Student: The target is a glutaredoxin domain-containing protein from Selaginella moellendorffii: MGLLDSEEDEDDAKDPLERFELRCPPGGENNVVLYCTSLRGIRKTYEECHGVQMILHSLGVYIDERDVSMHSDFRLELKELLDNIEPAAACCVPRLFIRGRYIGGAEEVRRLHEEGKLVKMLEGIRKEDPFSVCDGCGGLRFIPCLECSGSCKLVVRDLPSGMSQVSRCPDCNENGLIRCPICC

The starting design is a 94-residue minibinder: MRFFKFFIKKFSPKARRIFRRFYRYLEDLLELADDNDMTADDLDELAEYILQNILEELDGGGFSENEDDKASSVLYYLYLVFRKRFRRRRRRRQ

Structure prediction before any mutation:
């Protein structure tokens, strides 16, 4: 019986991301991707997203934040990434991915951070530049639609009848936003 | 904030005055972030309160429904931009 002596577990000497499921968000191969929400109305979810963001910022890494309240396609991305392995999580934020590995939600991230493991998992990740922010969108990565100004509506007048119709703007997402044309 | 300048040109002079006043108030809150013990969440709550008052002023300002919808969207967008800036500013100070 060794003193043991779990130290022969080679996973401590290996890639700390190896044990996590490979589920790479589109374009997230080399980054930290965080699916989150900025909506304050669901207080527990908001607080969990904020907590994960604060942990990651304290570690100085660049975060590809995918706010599901701003763009529903992010919610569809998350569902496609997780639906076949963890369907309950596929509709929930926050969800963290590191270099295409699915890490988990707020509790797992907090636990990894408290154990000192998250620092090692983030080695080689691009650093956040706190002094550089896009002059176009102010760092939000979205702007209001250039055609409808964010209203999601176009007023179209039928000249023969003189009647006006309100139709959905085809150029923007469900919130009247487009990706920032400067930094995205 | 190049896009803010672009968007305000599409609105009536009355609406543009509302946008500029809101923008200046948000800039004043950023200065508070430098000089006070308030958290980013405290600043966010103040900015959201100001936004609500501005939206009520807009609703009572005699704008068409279409212009009101567009202006509300741009005001909310501006609020979101500053919320992110409050968090960045407080991180640098700490």
């Amino acid at each position: 019986m060794g003193l043991l002596d779990s130290e022969e577990d080679e996973d401590d000497a290996k890639d700390p991301l190896e044990r996590f499921e490979l589920r790479c968000p589109p374009g997230g191969e080399n980054n930290v991707v965080l699916y989150c929400t900025s909506l304050r109305g669901i207080r527990k979810t908001y607080e969990e997203c904020h907590g994960v963001q604060m942990i990651l910022h304290s570690l100085g890494v660049y975060i590809d934040e995918r706010d599901v309240s701003m763009h529903s396609d992010f919610r569809l991305e998350l569902k496609e990434l997780l639906d076949n392995i963890e369907p309950a999580a596929a509709c929930c934020v926050p969800r963290l991915f590191i270099r295409g590995r699915y890490i988990g939600g707020a509790e797992e991230v907090r636990r990894l951070h408290e154990e000192g493991k998250l620092v090692k998992m983030l080695e080689g990740i691009r650093k956040e530049d706190p002094f550089s922010v896009c002059d176009g969108c102010g760092g939000l990565r979205f702007i209001p639609c250039l055609e409808c100004s964010g209203s999601c509506k176009l007023v179209v007048r039928d000249l023969p009848s003189g009647m006006s119709q309100v139709s959905r703007c085809p150029d923007c997402n469900e919130n009247g936003l487009i990706r920032c044309p400067i930094c995205c | 904030m190049r896009f803010f300048k672009f968007f305000i040109k599409k609105f009536s002079p009355k609406a543009r005055r509302i946008f500029r006043r809101f923008y200046r108030y948000l800039e004043d809150l950023l200065e508070l972030a430098d000089d006070n013990d308030m958290t980013a969440d405290d600043l966010d709550e103040l900015a959201e309160y100001i936004l609500q008052n501005i939206l009520e002023e807009l609703d009572g300002g005699g704008f068409s429904e279409n212009e009101d919808d567009k202006a509300s969207s741009v005001l909310y967008y501006l609020y979101l931009v500053f919320r992110k800036r409050f968090r960045r500013r407080r991180r640098r100070r700490q």

How does it sit on the target?

Tutor: All structures and effects on binding here are computed, not measured. The binder's M1 and R2 hold target D135, while F3, F6 and F7 on helix 1 cover a patch including target I143, P144 and L146. On helix 4, binder Y77, L80 and V81 gather around target L140. Binder D44, D69 and K84 form salt bridges with target R40, K153 and E65, respectively.

Student: In the first trial, is binding gained or reduced with R to Y at position 87?

Tutor: Reduced, by prediction, so the starting design remains the running best. On helix 4, the arginine grazes target Y46, H50 and Q53, and tyrosine only brushes R40 and Y46. Elsewhere, binder Y77, R83 and R92 lose hydrogen bonds to target C137, S38 and P130, which may explain the setback.

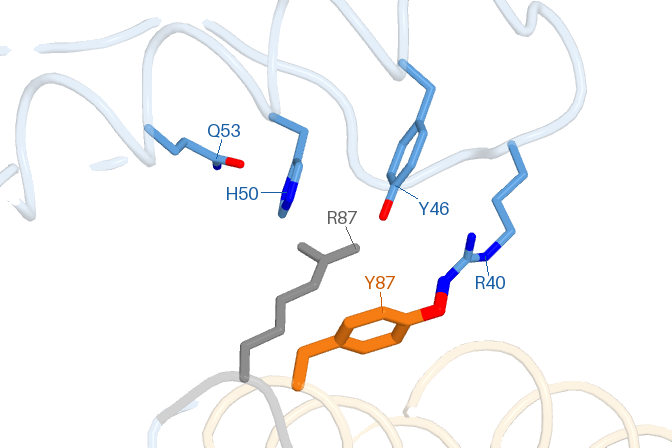
R to Y at position 87, with the old side chain gray, the new one orange, and target R40, Y46, H50 and Q53 blue. Throughout, dashed lines are the polar contacts of just the one model drawn; the text goes by what most predictions agree on, which may be fewer bonds.

Student: With R to E at position 90, does the variant bind more tightly than the running best?

Tutor: Yes, it is predicted to bind more tightly, and the substitution is kept. Arginine at this helix 4 position has no lasting target contact, while glutamate lightly touches target H50. That hardly explains the gain, though a negative charge might ease repulsion in the binder's arginine-rich end.

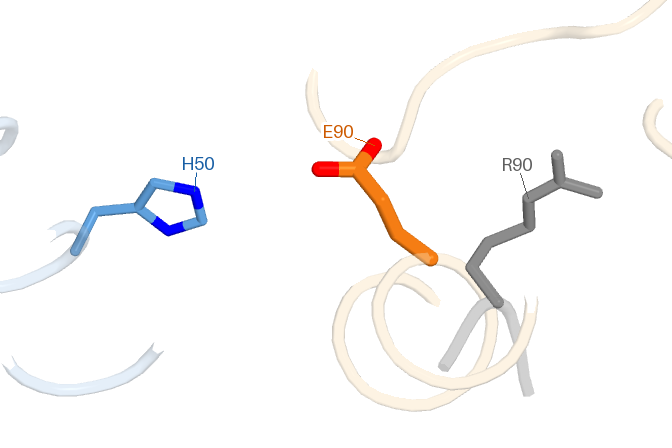
R to E at position 90, with target H50.

Student: Is K to R at position 10 a favourable change?

Tutor: It is neutral in the predictions, so lysine stays. In the running best, this helix 1 lysine only skims target L146 and S149. Arginine hydrogen-bonds to the L146 backbone and to S149, with no evident benefit.

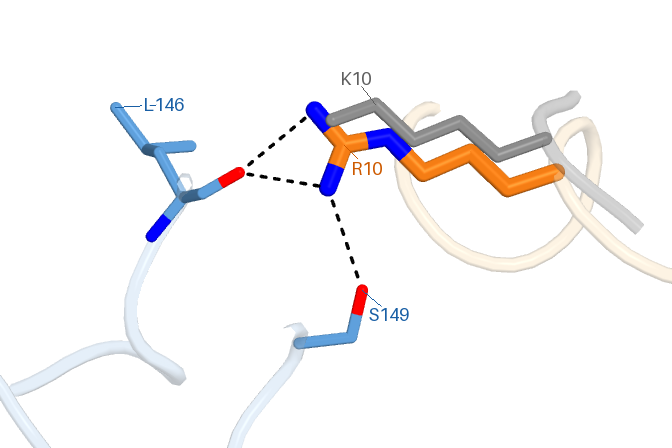
K to R at position 10, with target L146 and S149.

Student: Does M to N at position 1 make a stronger binder?

Tutor: No, a weaker one is predicted, and methionine stays. In the opening loop, its backbone hydrogen-bonds to that of target D135, whereas asparagine sits loosely against D135 through G138. Binder F3 loses its backbone bond to target G136, and binder Y77 switches its bond from C137 to G136. Despite some new contacts elsewhere, this suggests a less well seated binder tip.

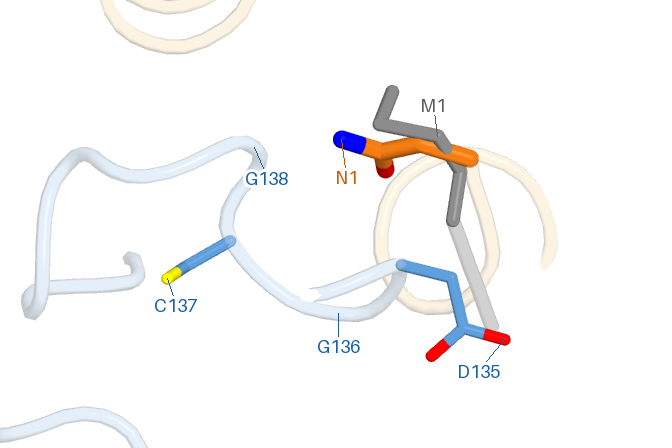
M to N at position 1, with target D135, G136, C137 and G138.

Student: Is binding gained or reduced with Y to N at position 77?

Tutor: Predicted binding is greatly reduced, and the substitution is dropped. From helix 4, tyrosine lies against target L140, I143 and P144 and hydrogen-bonds to the C137 backbone. The asparagine variant cannot be placed reliably, so its contacts are unknown. A small polar side chain probably cannot cover this hydrophobic patch.

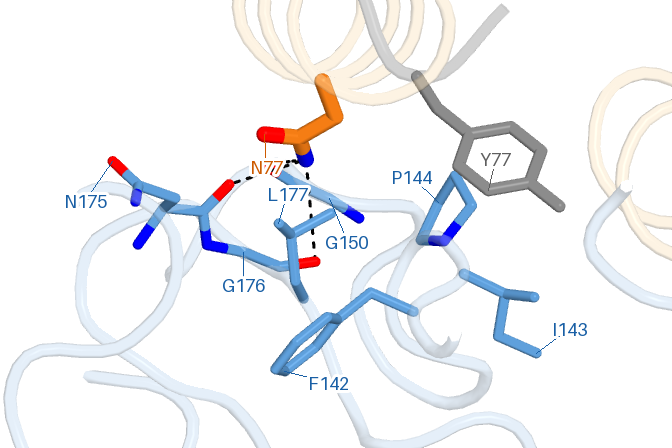
Y to N at position 77, with target residues including F142, I143 and P144.

Student: Does R to F at position 91 make the design bind more tightly?

Tutor: Yes, modelled binding is tighter, and this becomes the running best. Arginine, late in helix 4, rests against target M54 and H57 and hydrogen-bonds to H57. Phenylalanine gives up that bond but spreads across H50, Q53, M54 and H57, a helical surface that seems to suit a flat ring. Binder D41 also gains a salt bridge to target R43, and binder K84 gains contacts with G139 and L140, while binder R88 leaves target V133.

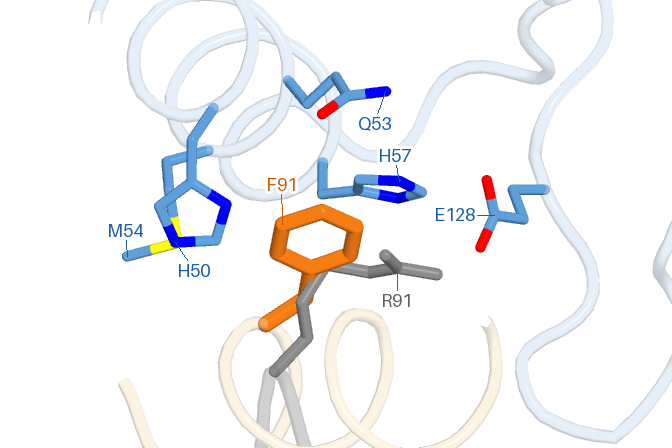
R to F at position 91, with target H50, Q53, M54, H57 and E128.

Student: Would you call D to R at position 35 favourable?

Tutor: Neither favourable nor harmful, by prediction, so aspartate remains. Neither residue makes a steady target contact from this spot on helix 2. Binder Q94 gains a hydrogen bond to the target's M54 backbone, without apparent effect.

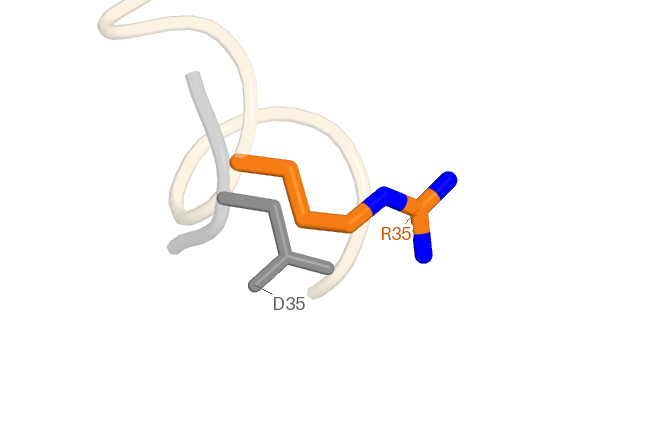
D to R at position 35, with no target residue near enough to draw.

Student: Is the variant with S to A at position 73 a stronger binder?

Tutor: No, it is computed to be equivalent, and serine stays. Both residues sit against target G150 from helix 4, but only serine hydrogen-bonds to its backbone. The close fit may matter more than the hydroxyl.

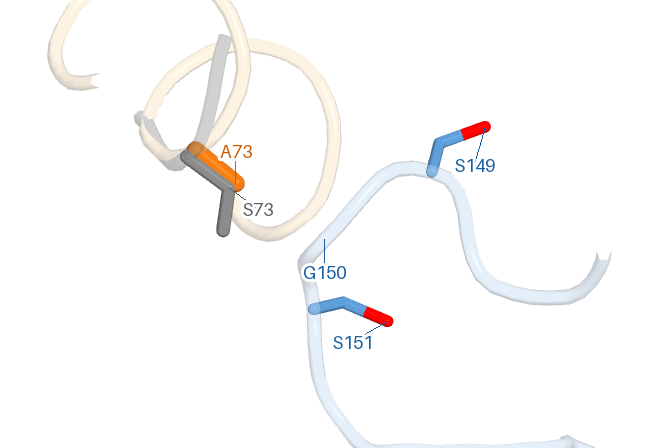
S to A at position 73, with target S149, G150 and S151.

Student: With binder F91 now in place, is binding gained or reduced by K to R at position 10?

Tutor: Neither; predicted binding is unchanged, and lysine is retained. Here lysine already bonds to the target's L146 backbone. Arginine keeps that bond and adds one to S149, while binder E90 loses contact with target H50.

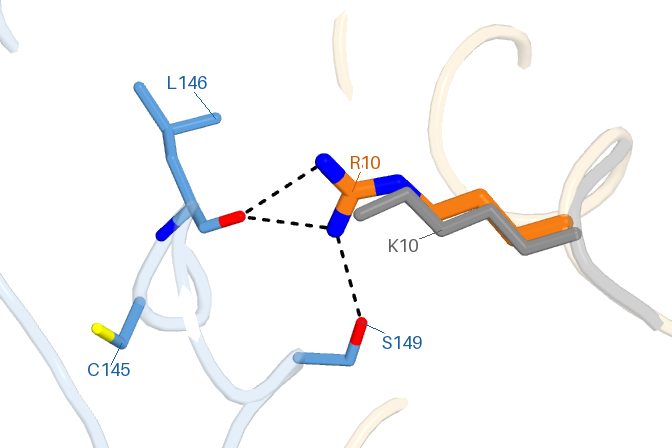
K to R at position 10, with target C145, L146 and S149.

Student: Does the design bind more tightly with M to H at position 1?

Tutor: No, binding is expected to be weaker, so methionine stays. Histidine loses the backbone bond to target D135 and merely brushes it. As with asparagine, the bonds from binder F3 to target G136 and from binder Y77 to target C137 disappear. So does the salt bridge from binder E48 to target R40. Methionine may help position the neighbouring backbone, though the contacts don't show how.

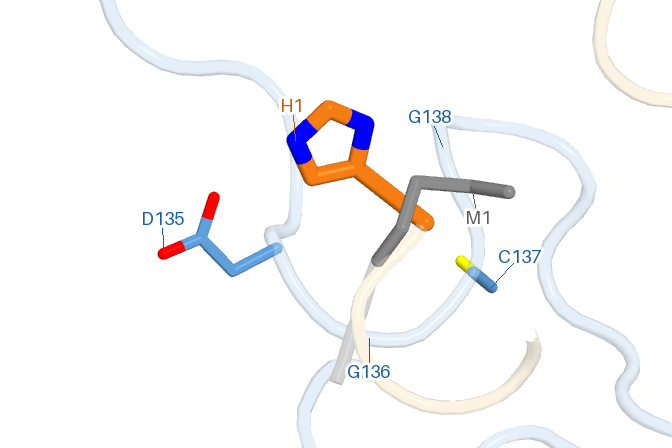
M to H at position 1, with target D135, G136, C137 and G138.

Student: Is F to H at position 3 favourable for binding?

Tutor: No, the prediction is unfavourable, and phenylalanine remains. From helix 1 it nestles against target G136, I143, P181 and I182, with a backbone bond to G136. Histidine keeps only the packing against G136, probably because its smaller, polar ring suits the hydrophobic neighbours poorly. Binder M1 and R2 lose interactions with target D135, and binder F6 leaves L146. New hydrogen bonds from binder K10 and Y77 apparently don't compensate.

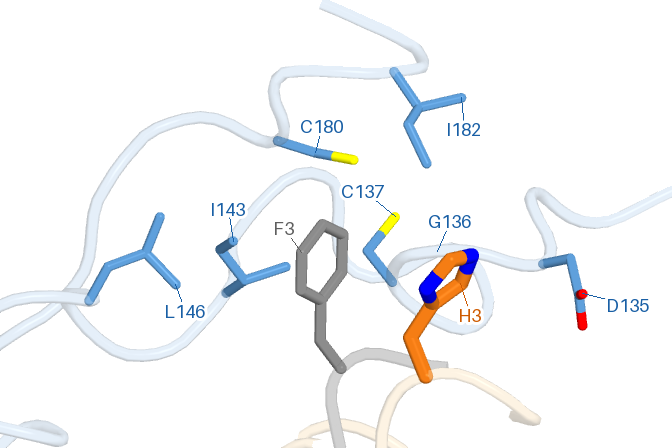
F to H at position 3, with target residues including G136, I143 and I182.

Student: Does Y to W at position 77 give a stronger binder than the running best?

Tutor: Yes, stronger as modelled, and it is carried forward. Tryptophan keeps tyrosine's contact with target I143 and P144, gives up L140, and hydrogen-bonds to the backbone of F142 instead of C137. Taken with the asparagine result, this suggests the site prefers a large aromatic ring bearing a hydrogen-bond donor. Binder M1 loses its backbone bond to target D135 here too, so that bond appears dispensable.

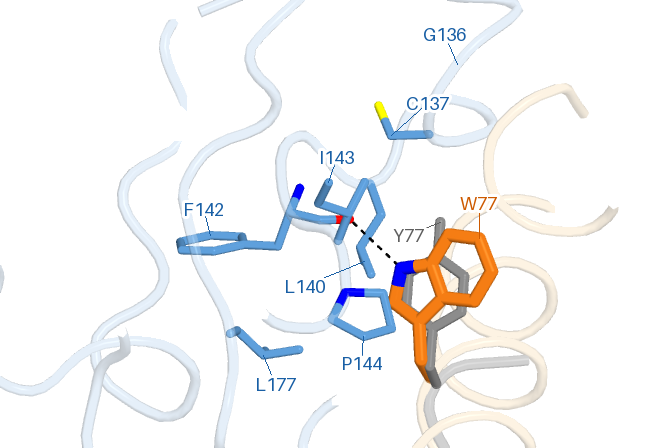
Y to W at position 77, with target residues including C137, L140, F142, I143 and P144.

Student: Is binding gained or reduced with V to I at position 74?

Tutor: Neither, according to the prediction, so valine stays. On helix 4, valine just reaches target P144 and S149, and the longer isoleucine settles against both. Binder R87 also gains a hydrogen bond to target Y46. The contacts don't explain why the closer fit brings no gain.

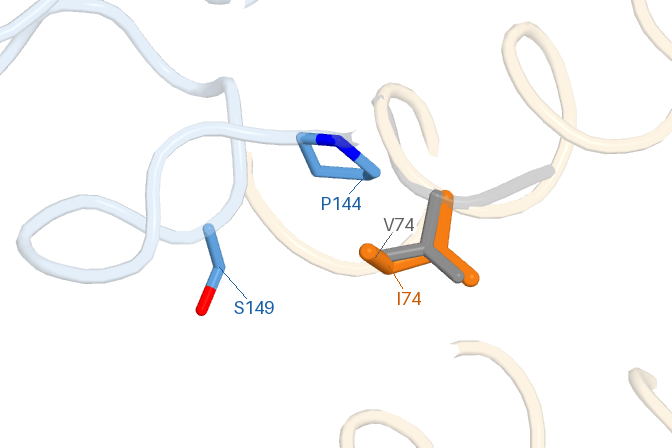
V to I at position 74, with target P144 and S149.

Student: Does K to R at position 5 tighten binding?

Tutor: No, computed binding is essentially unchanged, and lysine remains. It has no lasting target contact from helix 1, and arginine only grazes target D135, probably too loosely for their opposite charges to help.

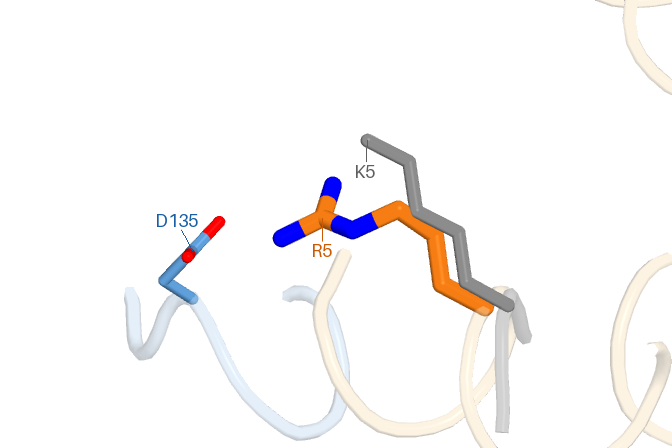
K to R at position 5, with target D135.

Student: Alongside binder W77, is K to R at position 10 favourable?

Tutor: It is again predicted to be neutral, and is not kept. Both residues bond to the target's L146 backbone, and arginine adds S149, while binder Q94 gains a bond to the target's M54 backbone. Such bonds may do little more than replace bonds to water.

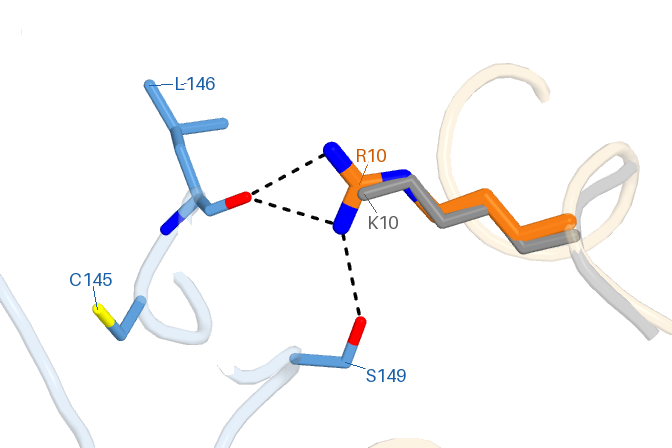
K to R at position 10, with target C145, L146 and S149.

Student: Is the variant with R to Q at position 85 a stronger binder?

Tutor: No, it is modelled as equivalent, so arginine stays. From helix 4, arginine skims target G138, whereas glutamine hydrogen-bonds to its backbone. Binder D41 and E45 gain interactions with target Y46 and R40, but binder K84 loses its hold on target G139. The gains and losses may cancel.

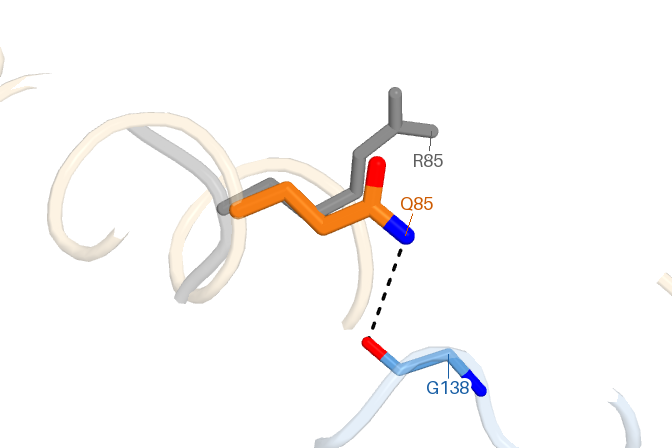
R to Q at position 85, with target G138.

Student: Which design is best overall?

Tutor: The one combining R to E at position 90, R to F at position 91 and Y to W at position 77. It is predicted to bind far better than the start, with a confidently modelled interface. Its sequence is: MRFFKFFIKKFSPKARRIFRRFYRYLEDLLELADDNDMTADDLDELAEYILQNILEELDGGGFSENEDDKASSVLYWLYLVFRKRFRRREFRRQ

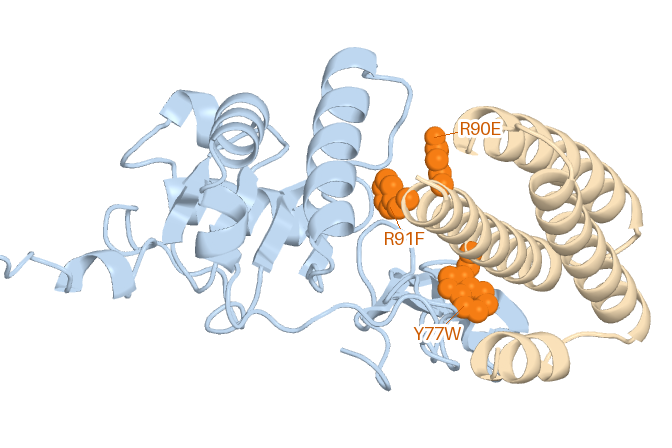
The whole final complex, with the target pale blue, the binder pale orange and the side chains that differ from the start as orange spheres.

Student: What does this target want from a binder?

Tutor: The predictions favour aromatic side chains at the main contacts: phenylalanine at binder position 3 against target I143, P181 and I182, tryptophan at 77 against I143 and P144, and phenylalanine at 91 against the helix from H50 to H57. They also favour methionine at 1, and glutamate over arginine at 90.

In the modelled complex, binder F6 and F7 cover target L146, and binder L80 and V81 cover L140. Acidic binder residues at 41, 44, 48 and 69 meet target R43, R40 and K153, while basic ones at 2, 84 and 88 meet D135, E65 and E128, though no trial varies these supporting positions.

The predictions argue against smaller polar residues at 3 and 77, asparagine or histidine at 1, and tyrosine at 87. Extra hydrogen bonds from positions 10 or 85 bring no expected gain.